Reading a nanobody interface on a putative quinol monooxygenase, one substitution at a time

The target is a putative quinol monooxygenase from an unclassified Microbacterium.

Target sequence: MVPIAKVVRLRVEVDNAHALDRVLHRAREAFHAEAGTLHWDVYDSDGPGERTVVELFADPDAVRQHDDSPAVATLLADLEALGVDVVAVDQFSQTSAQAKEPLINKEH

Starting nanobody, the first parent sequence, with each chain numbered sequentially: QVQLVETGGGLVQPGGSLRLSCTASGFTFGSRSMTWYRQAPGKQRELVAVIRSADGSINYTDSVRGRFTISRDNTKNMVYLQMNSLKPEDTAVYYCNVYASASWGQGTQVTVSS

This is the structural model for those sequences.
């Protein structure tokens, strides 16, 4: 089992930043109910209309289940309706030296 | 299984043109918004263009607006990027993707050099 991190950078017109925050907060509640989603939280970025989402999943199967969920489909529709640009999407596997003793543990 | 295959890259002189193609398979694509990204050596992957499925609207990053054109053919499951007036700073590996997906193909190399 190799944990997977995903980092997503979002940009929206500043007038829509509050609406984006509401959408992301609702999505966060849904994703934290997913057993394989260990972390899904929103962070400020460099600009007032920019947000970074940091996601941590237990393994590649957890990523696939998350990506295929109705909650993701809802989130994507809401992001498109707000005109959100997905500036970057990057995915990383945890290094083998650290995979045996995770710092964040939702009980594997 | 979703597969995205980018083609059409190559070596071109400044001011030249290239047309990139993206073949999508393994899903029903007509209702999905599609994107192009690029990654230059030593830099983060950046958004280039998006074409939305809902209303067909198109957006470009500022550095390519007026020079690049995204388009799609839903009957062939294909997305295109027409790149005109190419500059050395356009040198990158170009990737197509489904909106917000972290699943990447191999990309296609575009090199703009005299």

Every structure and every outcome described here is computed, not measured, so experiments could disagree.

What happens when two binder loops change together, S33->R in CDR1 and Y99->V in CDR3? The double variant is far inferior by the score, and the parent sequence stays. In the parent, S33 hydrogen-bonds to the target's E80, while Y99 lies against L79, E80 and V86 and hydrogen-bonds to the backbone of V84. The variant has no reliably modelled placement, so its new contacts cannot be read. Valine is smaller than tyrosine and has no ring, which may matter, but the pair cannot be separated.

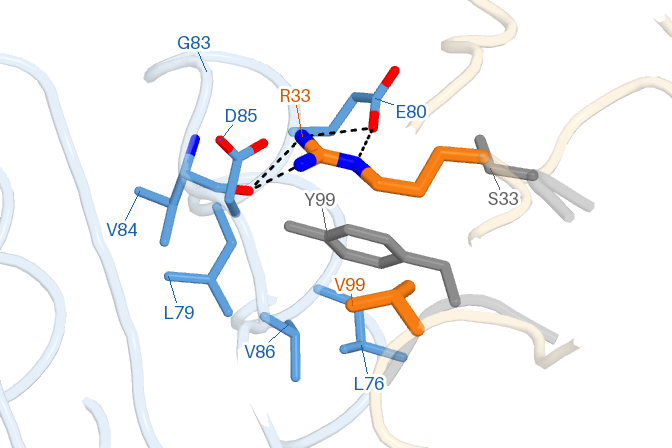
Close-up of S33->R and Y99->V, with the old side chains in gray, the new ones in orange and the target's L76, L79, E80, G83, V84, D85 and V86 in blue. Dashes in these pictures mark polar contacts in a single prediction; the description keeps to bonds found in a majority of the models.

N59 lies in CDR2. What does N59->A do? Computed binding goes down sharply, and the substitution is not kept. N59 makes only marginal contact with the target's D85, and the alanine variant yields no dependable pose. So slight a contact does not explain so large a drop.

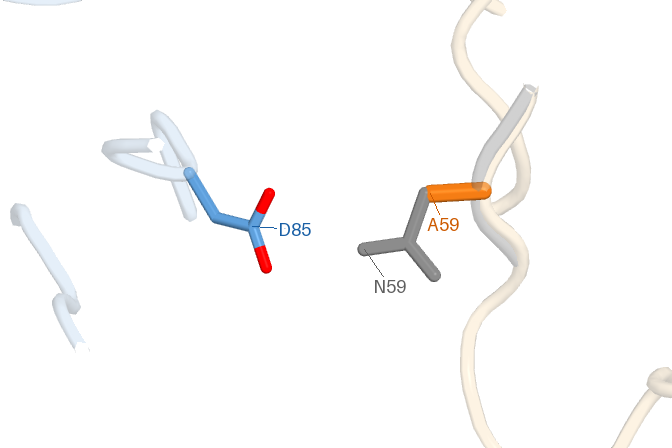
Close-up of N59->A, with the variant laid onto the earlier design's pose and the target's D85 drawn.

Back in CDR1, how does S33->E fare on its own? It is strongly disfavored by the calculation, leaving the parent sequence as it was. The serine's hydrogen bond to the target's E80 is the contact at stake, and the model finds no trustworthy position for the variant. A likely reason is charge: glutamate would bring a second negative group towards E80.

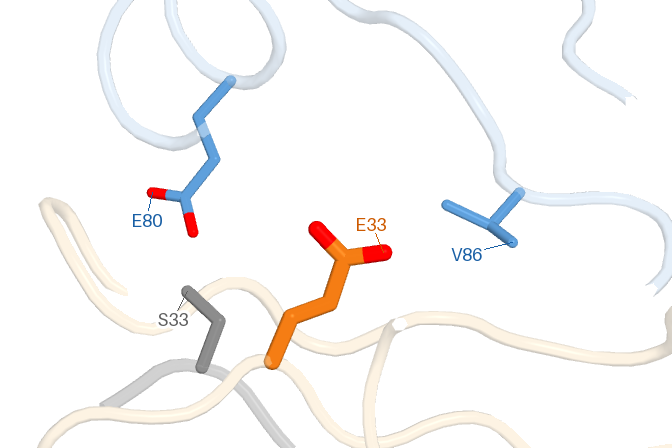
Close-up of S33->E, with the target's E80 and V86 drawn.

In CDR3, what follows from Y99->F, which removes only a hydroxyl? The variant is far superior by the score and becomes the new parent sequence. Y99's hydrogen bond to the backbone of the target's V84 disappears, but F99 now rests against L76, L79, E80, V84 and V86. Elsewhere, the binder's R32 gains a salt bridge with E80, the backbone of S33 hydrogen-bonds to E80, and Q44 touches A88, while A102 leaves K6. Phenylalanine probably suits this largely hydrophobic patch better than the more polar tyrosine.

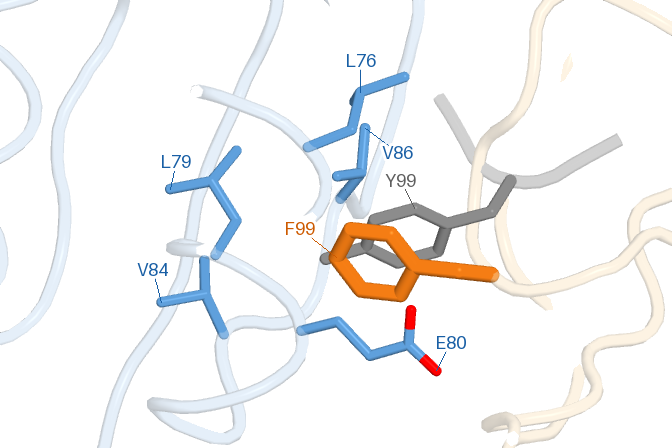
Close-up of Y99->F, with the target's L76, L79, E80, V84 and V86 drawn.

A102 is further along CDR3. What is the effect of A102->S? Computed binding falls by a wide margin, so A102 remains. In this parent sequence the alanine touches the target's D67; with serine, no convincing pose emerges. The contacts do not show why so small a change costs so much.

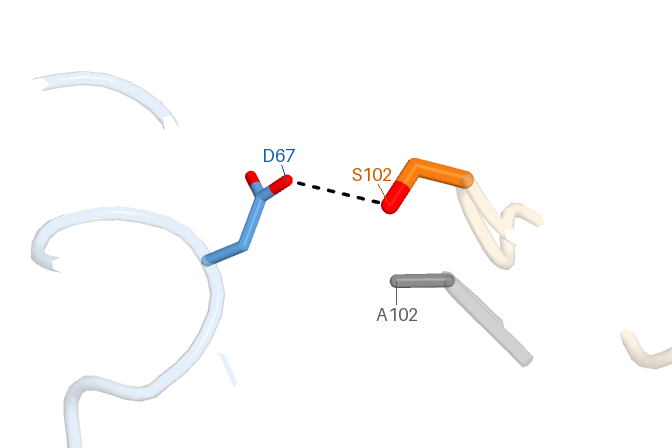
Close-up of A102->S, with the target's D67 drawn.

How does the calculation treat N59->D, a swap of similar size in CDR2? It disfavors the substitution heavily, and N59 stays. N59 now hydrogen-bonds to the target's D85, whereas D59 places a like charge near it. Y37 gains contact with V86 and S53 with E80, yet neither rescues the score. Repulsion between the two negative side chains is the probable cause.

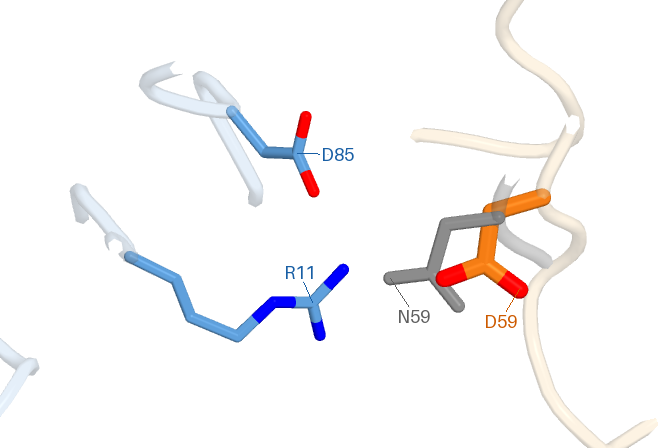
Close-up of N59->D, with the target's R11 and D85 drawn.

What if CDR1 takes S31->A and S33->Y together? The double variant is far inferior by the score and is set aside. S31 only grazes the target's E80, but S33 hydrogen-bonds to it through both side chain and backbone and also rests against it. The variant has no well-defined modelled pose. Tyrosine's bulk may be unwelcome where serine sat, though the two substitutions are not tested apart.

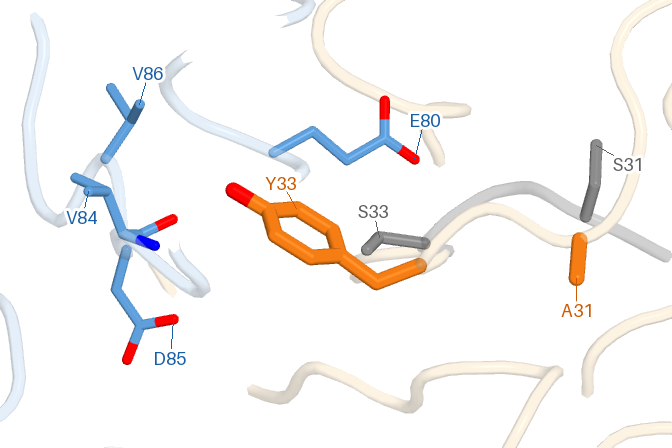
Close-up of S31->A and S33->Y, with the variant laid onto the earlier design's pose and the target's E80, V84, D85 and V86 drawn.

Position 100 of CDR3 holds a small alanine. What does A100->F bring? Computed binding goes down steeply, and the parent sequence is unchanged. A100 touches only the target's V86, while F100 reaches V8, L10, L76, L79 and V86, and its backbone hydrogen-bonds to K6. The whole pose shifts, however: R52 gains a hydrogen bond to the backbone of G83 and A102 meets Q91, but R32 loses its salt bridge with E80 and Q44 leaves A88 and D90. Those losses may outweigh the added hydrophobic contact.

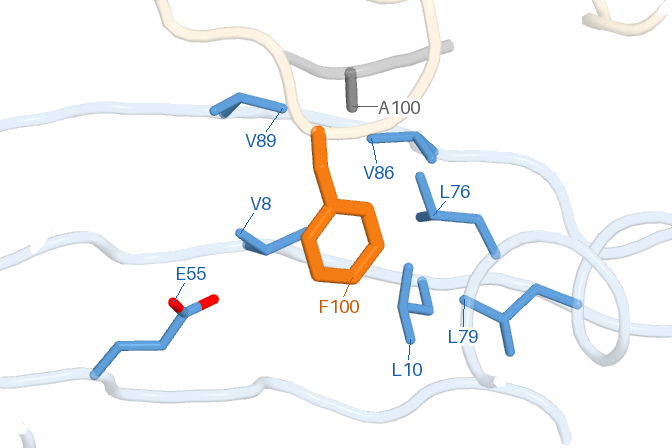
Close-up of A100->F, with the old binder laid onto the new pose and the target's V8, L10, E55, L76, L79, V86 and V89 drawn.

What does N59->P do in this same parent sequence? It is far inferior by the score, so N59 is retained. The asparagine's hydrogen bond to the target's D85 is lost, and P59 makes no lasting contact with the target. Proline's side chain cannot form such a hydrogen bond, which plausibly contributes.

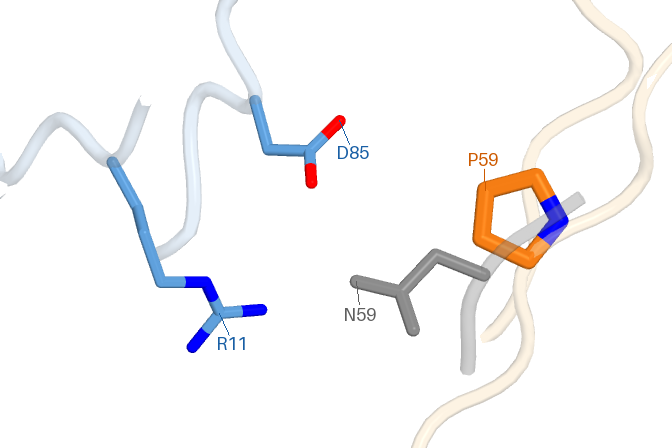
Close-up of N59->P, with the target's R11 and D85 drawn.

Now CDR2 and CDR3 change at once, with I58->T and A100->Y. How does the pair score? It is favored by the calculation, a plain improvement, and both substitutions enter the parent sequence. Neither I58 nor T58 holds a steady contact with the target. Y100 lies against V8, L10, L76, L79 and V86 and hydrogen-bonds to E55. The pose shifts: W104 now meets V89, while Q44 loses A88 and D90, and R45 loses a backbone hydrogen bond with V89. Tyrosine's mix of ring and hydroxyl seems apt for a greasy patch with an acid nearby, but no variant isolates its share from that of T58.

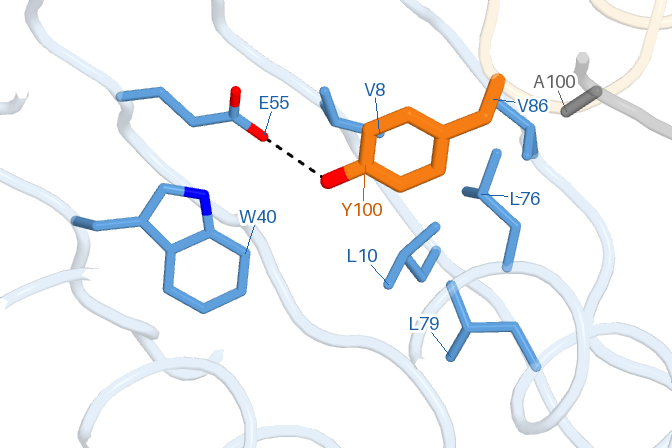
Close-up of A100->Y, made together with I58->T, with the target's V8, L10, W40, E55, L76, L79 and V86 drawn.

R52 belongs to CDR2. What results from R52->H? The variant is strongly disfavored, and the arginine stays. R52 forms a salt bridge with the target's D85; H52 finds no stable partner. A102 gains contact with K6 and Q91, but the S33 backbone loses its hydrogen bond to E80 and F99 loses L76. Histidine carries positive charge less dependably than arginine, a probable reason for the drop.

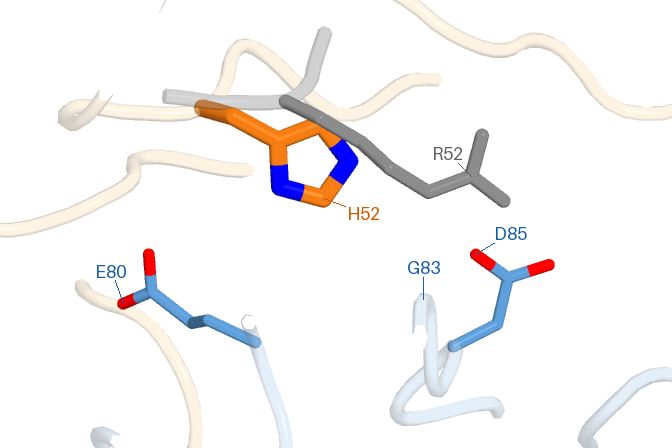
Close-up of R52->H, with the target's E80, G83 and D85 drawn.

What happens when neighboring CDR3 residues change as F99->Y and Y100->A? Computed binding drops a long way, and neither substitution is carried forward. Y99 keeps the contacts with the target's L76, L79, E80 and V86 and adds a hydrogen bond to the backbone of V84. A100, though, merely brushes L76, V86 and V89, giving up Y100's broad hydrophobic contact and its hydrogen bond to E55. L47 gains D85 and A102 gains K6, while E80 loses its salt bridge with R32 and hydrogen bonds from the S33 backbone and S53. The lost aromatic surface at position 100 may weigh heavily, but the pair hides each share.

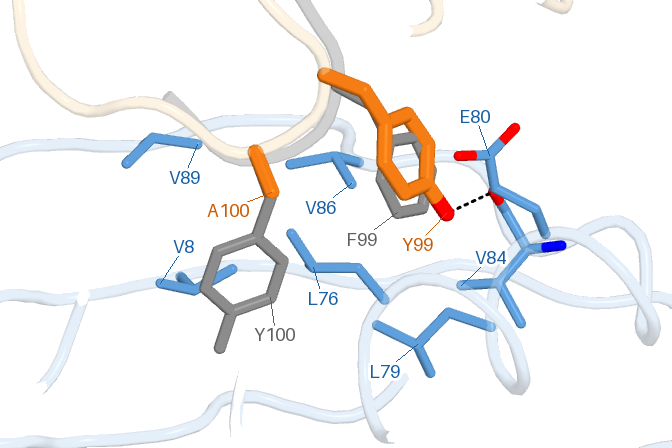
Close-up of F99->Y and Y100->A, with the target's V8, L76, L79, E80, V84, V86 and V89 drawn.

Can a hydrophobic side chain without a ring serve at position 100, as in Y100->L? By the score this variant is far inferior, and Y100 remains. The tyrosine's contacts with the target's V8, L10, L76, L79 and V86, and its hydrogen bond to E55, have no readable replacement, because the leucine variant lacks a credible pose. Leucine has neither aromatic ring nor hydroxyl, so hydrophobicity alone is probably not enough.

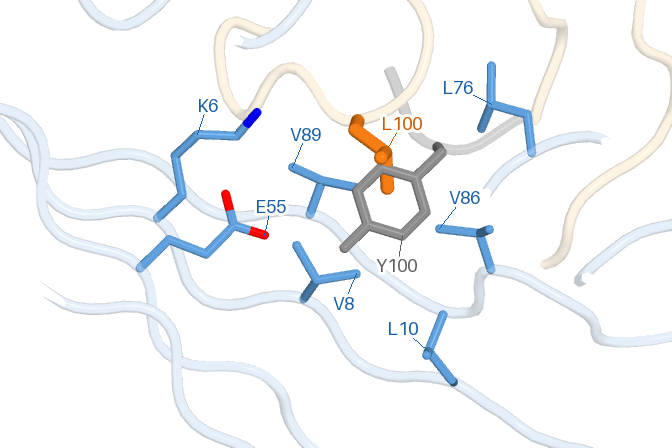
Close-up of Y100->L, with the target's K6, V8, L10, E55, L76, V86 and V89 drawn.

What do F99->Y and S101->N do together in CDR3? The pair is inferior by the score, a plain loss rather than a large one, and the parent sequence stands. Y99 gains a hydrogen bond to the backbone of the target's V84 but gives up L76. S101 and N101 both only skim V89. L47 trades V87 for D85 and A102 meets K6, while E80 loses the R32 salt bridge and the S33 backbone hydrogen bond. Tyrosine's extra polarity may again suit this patch less well, although N101 could share the blame.

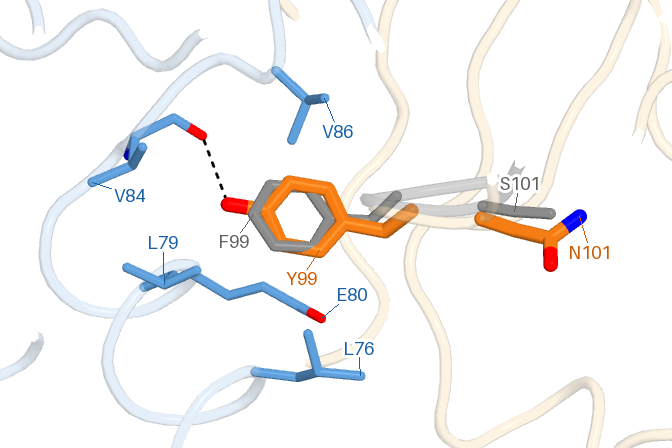
Close-up of F99->Y and S101->N, with the target's L76, L79, E80, V84 and V86 drawn.

And Y100->A with S101->N? Computed binding goes down greatly, and both original residues are kept. A100 has only faint contact with the target's L76, V86 and V89, in place of Y100's wide contact and hydrogen bond to E55. N101 skims V89 just as S101 did. A102 gains K6 and Q91, but R32 loses its salt bridge with E80. The smaller side chain at position 100 is a likely contributor, not a proven sole cause.

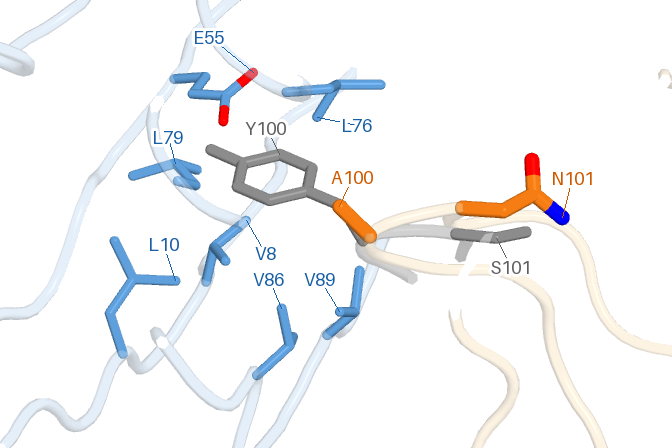
Close-up of Y100->A and S101->N, with the target's V8, L10, E55, L76, L79, V86 and V89 drawn.

What does N59->P do in the current parent sequence, which carries T58, F99 and Y100? Here it is superior by the score, a plain gain, and it is carried forward. The hydrogen bond from N59 to the target's D85 gives way to a glancing touch by P59. The contacts do not explain the gain, or why the same substitution fails in the earlier parent sequence.

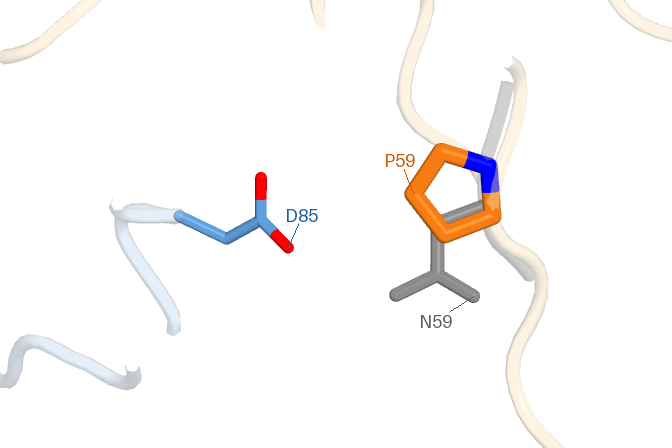
Close-up of N59->P in the parent sequence carrying T58, F99 and Y100, with the target's D85 drawn.

This last variant is the best design overall, and it is far superior to the starting nanobody by the score. It differs from the start by I58->T, N59->P, Y99->F and A100->Y.

Final sequence: QVQLVETGGGLVQPGGSLRLSCTASGFTFGSRSMTWYRQAPGKQRELVAVIRSADGSTPYTDSVRGRFTISRDNTKNMVYLQMNSLKPEDTAVYYCNVFYSASWGQGTQVTVSS

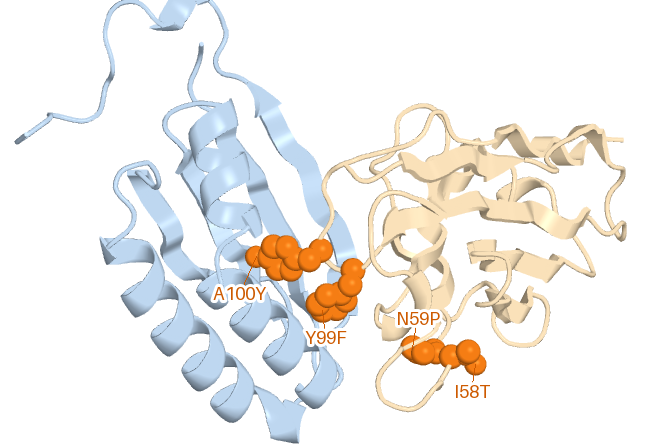
The whole final complex, with the target in pale blue, the binder in pale orange and the side chains that differ from the start as orange spheres.

What does this target want from a binder? The predictions favor an aromatic pair in CDR3. Position 99 wants phenylalanine against L76, L79, E80 and V86; tyrosine scores lower, even with its extra hydrogen bond. Position 100 favors tyrosine, which covers V8, L10, L76, L79 and V86 and reaches E55. Leucine fails there, phenylalanine fails in an earlier parent sequence, and alanine fails in two double variants. Around this core, the target's acids call for positive or neutral polar partners: R52 pairs with D85, R45 with D90, and S33 and S53 hydrogen-bond to E80. Keep position 33 small, with the caution that only glutamate is tested there alone. Avoid adding negative charge near E80 or D85, as both S33->E and N59->D suggest. Leave A102 alone, and treat proline at position 59 as dependent on its surroundings.